# Editing a minibinder against a TFIIB-type zinc ribbon protein

Target, a TFIIB-type zinc ribbon-containing protein from Bacteroidota: MFCPKCKAENFSEEGTVNGRSLYSCSVCGFNLTIPVLQDSENIETKREAIILHYAGYCVEDIVLLTGFELEVVEGLIEGLPAE

Starting minibinder, 94 residues: SKLEKAKKKLSKEIDDIADKAMKKLEKEMKKNPNFSIKDARKIIKKAMKKAKDAFYKQVPKVSEKDIEELFQFYLKLILRMVMKIFDLFLELMQ

Here is the predicted structure of the unmutated complex.
């Protein structure tokens, strides 16, 4: 993912803070904790994560876009058939 | 506020990008009986490049402290855009 401050393609998941994923830019230090945790049982958000997977998004970017926890996204993807 | 103006312009521009991508998807799927998920991904990637450019047009118009809020808003907009495009792809594949 690109960094919103410096445009570098180095904005990625780095770890956790208070149980939420921390995303940061290795170039300029801009950081973001995922702003809203989605209800992991929300069917619409589950569908969004699955569609993002088939659209070619990596797990890290799906976490950022949906607000799901990493483990939730990984569990959803693991059970899916190949293209 | 400057932040709210930037959000409004970004939303409009991304909606226009989504509409154009959906029209292109319809045209190409009608022309190509072998249109696949890989072709849909290409359309989405091009829309995402345009959306990224639209975002960066707004960054200088807001304060540094507001960049986080503008980016979070952008993430919601591109999620909606990608869902619209891919949902149309799935619908036309039926």
């Amino acid at each position: 993912m690109f960094c919103p401050k410096c445009k570098a393609e180095n904005f990625s998941e780095e770890g956790t803070v208070n149980g939420r994923s921390l995303y940061s830019c290795s170039v300029c230090g801009f950081n973001l904790t995922i702003p809203v945790l989605q209800d992991s049982e929300n069917i619409e958000t589950k569908r969004e994560a699955i569609i993002l997977h088939y659209a070619g998004y990596c797990v890290e970017d799906i976490v950022l876009l949906t607000g799901f926890e990493l483990e939730v996204v990984e569990g959803l993807i693991e059970g899916l058939p190949a293209e | 506020s400057k932040l709210e103006k930037a959000k409004k312009k970004l939303s409009k521009e991304i909606d226009d990008i989504a509409d154009k991508a959906m029209k292109k998807l319809e045209k190409e799927m009608k022309k190509n009986p072998n249109f696949s998920i890989k072709d849909a991904r290409k359309i989405i990637k091009k829309a995402m490049k345009k959306a990224k450019d639209a975002f960066y047009k707004q960054v200088p118009k807001v304060s540094e402290k507001d960049i986080e809020e503008l980016f979070q808003f952008y993430l919601k907009l591109i999620l909606r855009m990608v869902m619209k495009i891919f949902d149309l792809f799935l619908e036309l594949m039926q």

The site spanned two regions of the target. The zinc ribbon's loops and strands offered nonpolar F2, P4, F11, F30 and L32, bordered by charged K5, K7 and E9. A largely helical region presented I51, L52, Y54, A55, Y57, L64 and L65, alongside R47 and E48. The binder met both regions with its helices 2 and 3.

All structures and binding effects described here were computed, not measured. Each candidate was made from the incumbent, the best design so far, and compared with it.

## I67L and L75W

Together, I67L and L75W in helix 3 sent computed binding sharply down. I67 had rested on target P4, and L75 on target L64 and L65. The candidate could not be placed reliably. Tryptophan may have been too bulky there, but neither edit was tested alone.

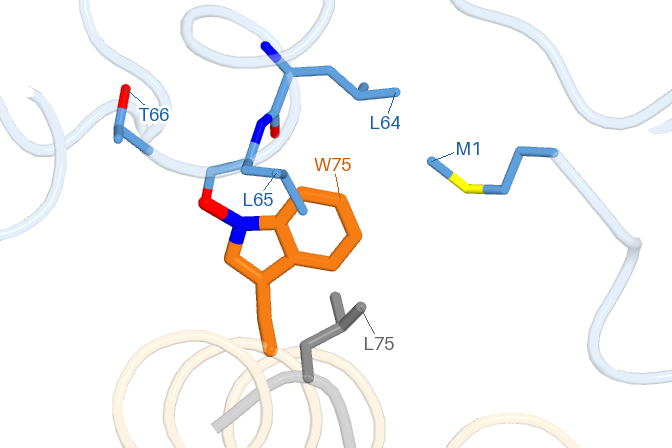
L75W beside target M1, L64, L65 and T66, with the old side chain gray, the new one orange and target residues blue. Dashes in these pictures mark polar contacts in a single prediction; only those that persist from model to model count as bonds in the text.

## Y56F and E64N

Y56F in helix 2 and E64N in helix 3 were computed to be favorable, and both were kept. F56 retained the tyrosine's contacts with target F2, P4 and K7, without its hydrogen bonds to the C3 and K7 backbone. N64 gave up a salt bridge to target K5, which binder I67 now touched. Those polar bonds were apparently dispensable.

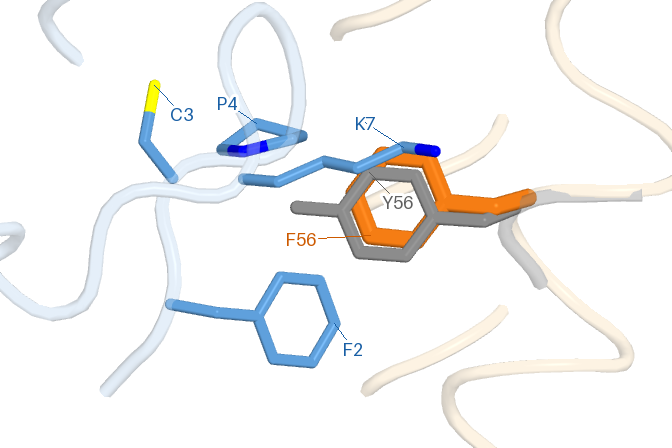
Y56F with target F2, C3, P4 and K7.

## M83W

M83W in helix 3 was expected to reduce affinity greatly and was discarded. Methionine had lain against target E48 and I51, whereas tryptophan left no dependable binding arrangement. A rigid double ring probably could not fit where the flexible chain had.

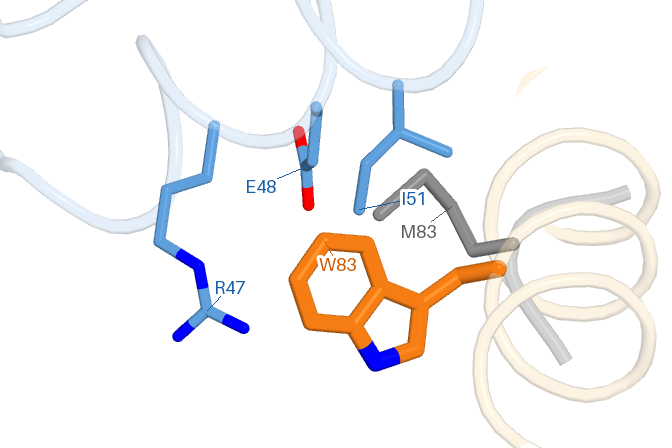
M83W with target R47, E48 and I51.

## R41Q and L79R

The candidate carrying R41Q and L79R was inferior by the score. In helix 2, Q41 kept the hydrogen bond to the target's Y54 backbone but lost contact with G56 and the salt bridge to target E83. In helix 3, R79 traded packing against target E48 and L52 for an E48 salt bridge and a bond to the L65 backbone, perhaps a poor exchange for nonpolar contact.

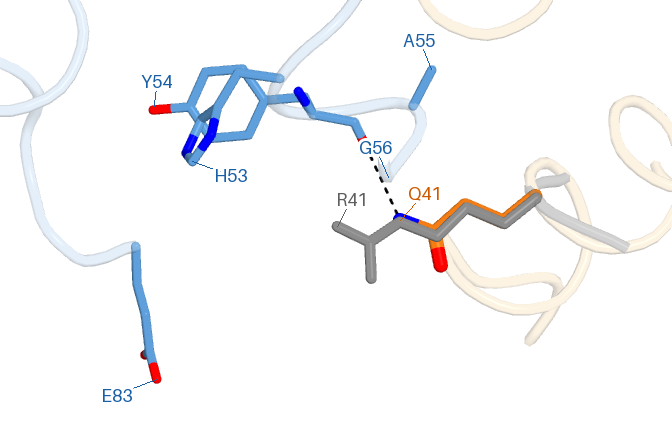
R41Q with target H53, Y54, A55, G56 and E83.

## F71V and M83W

Computed binding fell steeply with F71V and M83W, and no trustworthy complex emerged. In helix 3, F71 had covered target F2, P4, F11 and L32, a wide span for valine. Because M83W alone had already caused a large drop, the valine's effect remained unknown.

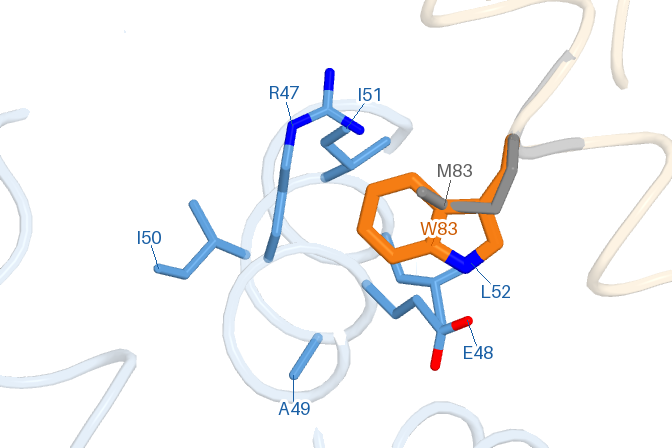
M83W laid onto the earlier design's pose, with target R47 through L52.

## F86Y

F86Y in helix 3 was computed to be strongly unfavorable. Phenylalanine had nestled against target I51, Y54 and A55, but with tyrosine the binder's placement became uncertain. The added hydroxyl may have lacked room or a polar partner.

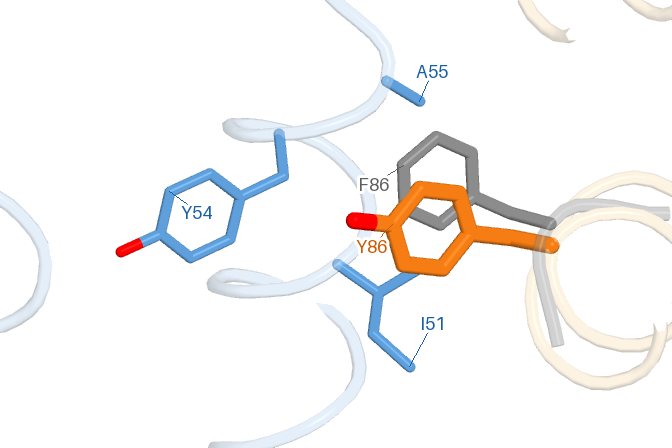
F86Y with target I51, Y54 and A55.

## R41Q, V59I and V82T

With R41Q, V59I and V82T, computed binding went up, giving a new incumbent. In helix 3, T82 preserved valine's packing against target L52 and Y57 and added a hydrogen bond to Y57, as its similar shape and hydroxyl allow. Q41 lost the salt bridge but held target Y54, A55 and G56, while I59 in helix 2 only grazed target P4. Binder I44 and M48 also reached target A55 and Y57, respectively. No single edit could be credited.

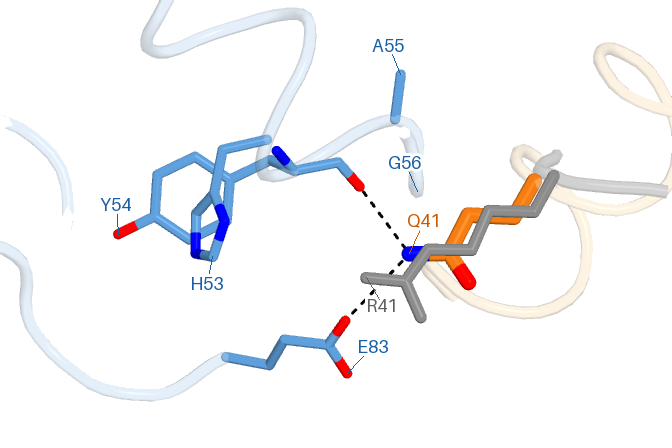
R41Q near target H53, Y54, A55, G56 and E83.

## F56W and L75I

F56W with L75I was expected to reduce affinity, so the incumbent stayed. W56 still met target F2, P4 and K7, and I75 still met target L64 and L65. Other binder residues even gained contacts, leaving the decline unexplained.

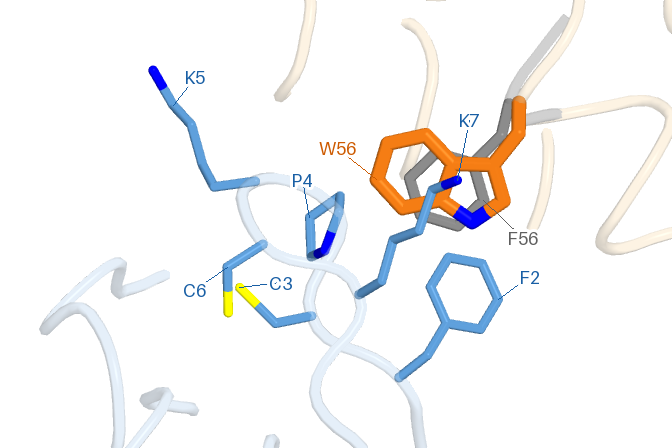
F56W with target F2 through K7.

## F71W and L79R

Pairing F71W with L79R lowered computed binding. W71 reached target I34 and L64 but lost F2. R79 again formed polar bonds to target E48 and L65 while leaving L52. Either loss of nonpolar contact might have outweighed the additions.

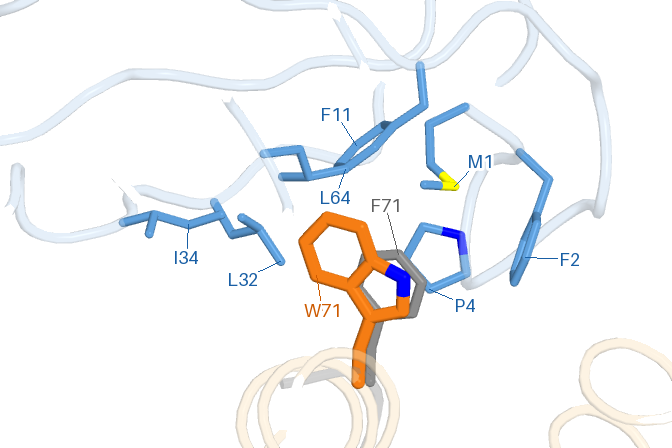
F71W with target M1, F2, P4, F11, L32, I34 and L64.

## F56I, I67L and F86I

The combination of F56I, I67L and F86I was inferior by the score. I56 lost target F2 and P4, and I86 lost target Y54, although L67 added target K5. Isoleucine seemingly could not cover the same surface as the aromatic rings.

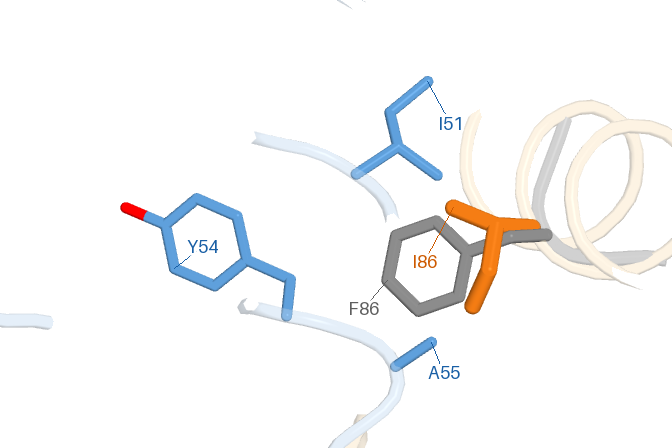
F86I with target I51, Y54 and A55.

## F56Y and Y74G

F56Y and Y74G were computed to be unfavorable. Y56 regained a hydrogen bond to the target's C3 backbone, but G74 in helix 3 had no side chain to lay against target F2. Binder F55 and F71 also lost F2, and I67 lost target P4, suggesting a wider loosening around the loop.

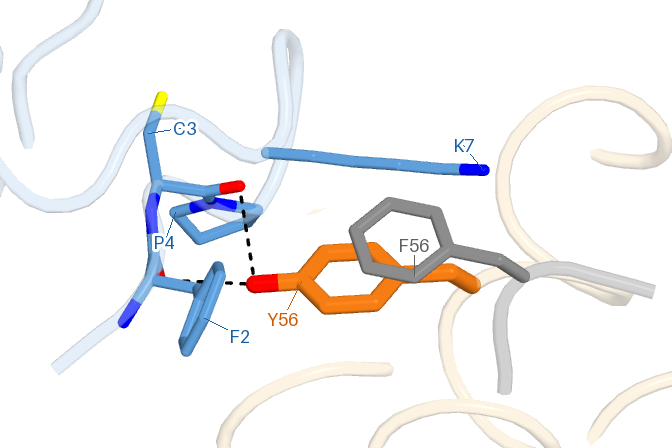
F56Y with target F2, C3, P4 and K7.

## F71L and L79F

A large drop in computed binding followed F71L and L79F, with no reliable docking arrangement. The edits removed a ring from the target's F2 and P4 patch and introduced one where leucine had met target E48 and L52. Lost coverage and crowding were both plausible causes.

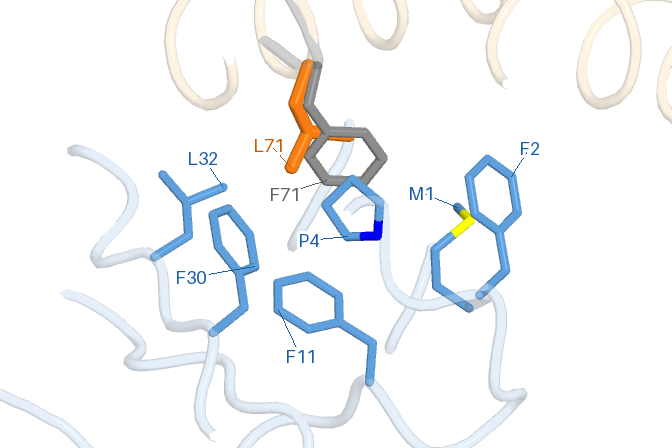
F71L laid onto the earlier design's pose, with target M1, F2, P4, F11, F30 and L32.

## F56Y, I59V and L79K

Together, F56Y, I59V and L79K were expected to reduce affinity. Y56 bonded to the target's C3 backbone, and V59 remained at the fringe of target P4. K79 formed a salt bridge with target E48 and touched L65 but lost L52. As with arginine, charge pairing may not have compensated for leucine's fit.

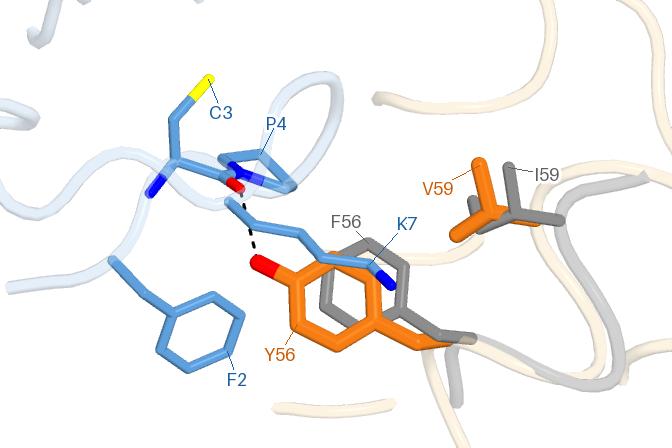
F56Y and I59V with target F2, C3, P4 and K7.

## E68Y, L79Y and T82Y

E68Y, L79Y and T82Y, all in helix 3, made a candidate far inferior by the score. E68 had lain against target F30 and L32, while L79 and T82 shared target L52. The new contacts could not be modelled with confidence, though the added rings may have overfilled the interface.

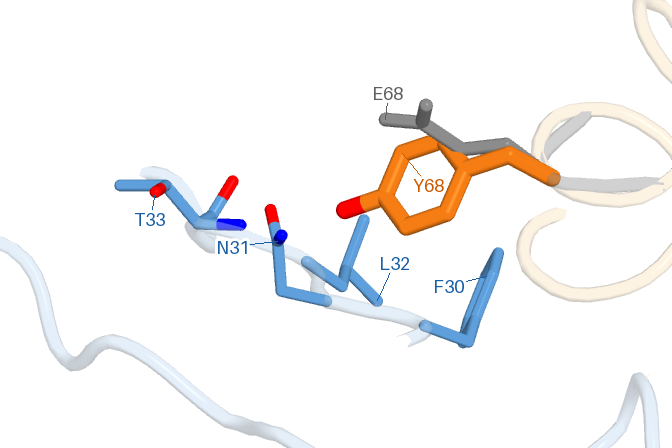
E68Y laid onto the earlier design's pose, with target F30, N31, L32 and T33.

## F56H and D87Y

Computed binding went down with F56H and D87Y. H56 retained target F2, P4 and K7, though with a more polar ring. In helix 3, Y87 exchanged the salt bridge to target R47 for contact with I51. Binder F71 also lost target F2 while gaining L64, and I67 lost target P4, so the cost could have arisen in either region.

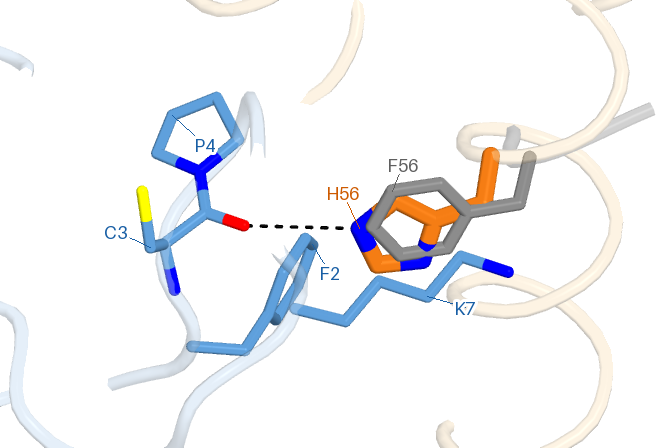
F56H with target F2, C3, P4 and K7.

## F55Y

F55Y in helix 2 was expected to enhance affinity and was carried forward. The ring stayed against target F2 and P4, and the residue gained a hydrogen bond to the P4 backbone. Adding that bond while preserving the ring's packing probably explained the gain. Nearby contacts shifted too, with binder K52 reaching target K7 and I67 reaching target K5.

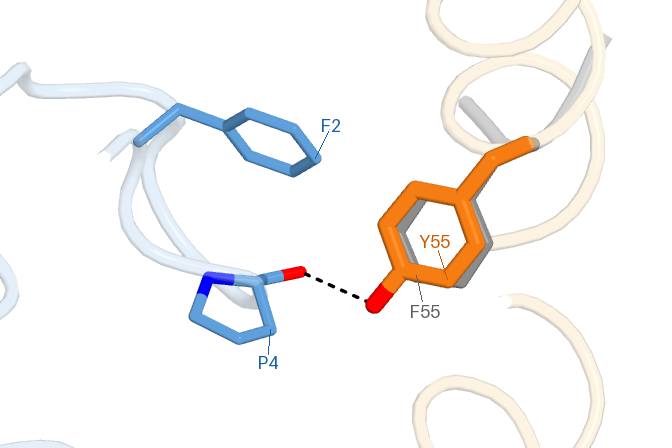
F55Y with target F2 and P4.

## I59W

On its own, I59W was computed to be unfavorable. Isoleucine had only brushed target P4 and K5, whereas tryptophan bonded to the P4 backbone and leaned on K5. However, binder I67 lost both residues and K52 lost target K7. The large ring seemed to gain its contacts at its neighbours' expense.

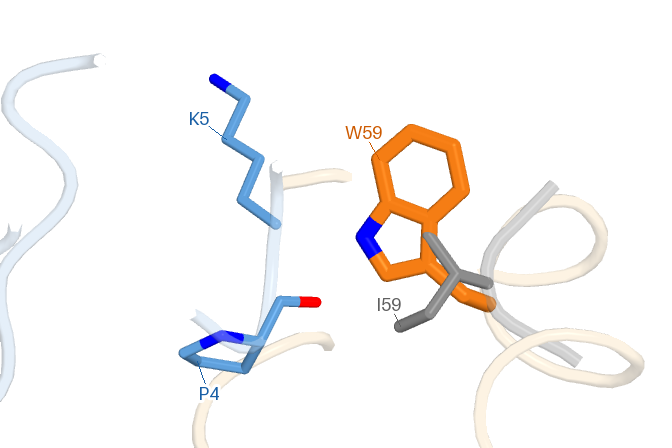
I59W with target P4 and K5.

## E68A and F71Y

E68A with F71Y was superior by the score, and this candidate became the incumbent. A68 only skimmed target F30 and L32. Y71 kept target F2, P4 and L32 but lost M1 and L64, and binder Q72 lost a bond to the target's T33 backbone. These contacts did not explain the improvement.

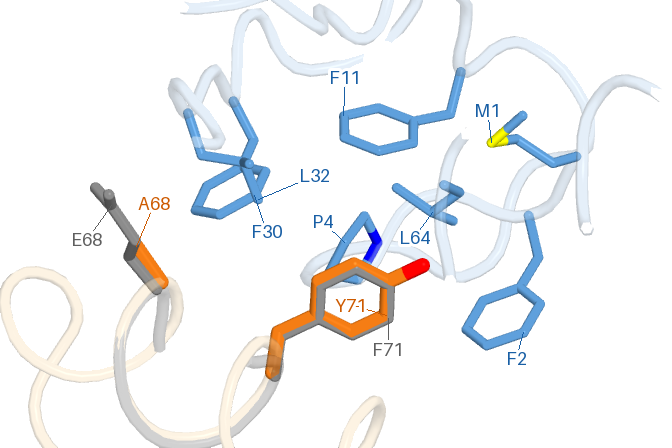
F71Y and E68A with target M1, F2, P4, F11, F30, L32 and L64.

## The final design

The best design carried R41Q, F55Y, Y56F, V59I, E64N, E68A, F71Y and V82T. Its computed binding was far above that of the starting design, and its interface was predicted with confidence.

Final sequence: SKLEKAKKKLSKEIDDIADKAMKKLEKEMKKNPNFSIKDAQKIIKKAMKKAKDAYFKQIPKVSNKDIAELYQFYLKLILRMTMKIFDLFLELMQ

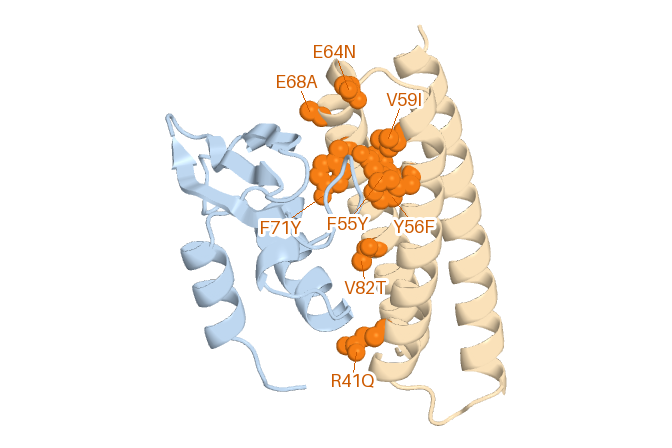
The final complex, with the target pale blue, the binder pale orange and side chains that differ from the start as orange spheres.

## What this target wants from a binder

At the zinc ribbon, the predictions favored aromatic coverage of target F2 and P4, supplied by binder Y55, F56, Y71 and Y74 and supported by I67. Tyrosine at 55, bonded to the target backbone, was the only gain traced to a single edit. Every candidate that replaced F56 fared worse, though each carried other edits too.

On the helical region, they favored aliphatic side chains at binder 75, 78 and 79, methionine at 83 and phenylalanine at 86. The preferred design added hydrogen bonds from Q41 to the target's Y54 backbone and from the small T82 to target Y57. It kept salt bridges from K52 to target E9 and from D87 to target R47.

The predictions argued most directly against tryptophan at binder 59 or 83 and tyrosine at 86. Combined edits also cautioned against positive or aromatic residues at 79 and against removing the rings at 56, 71, 74 or 86. Overall, new polar bonds were favored where the existing nonpolar packing largely survived.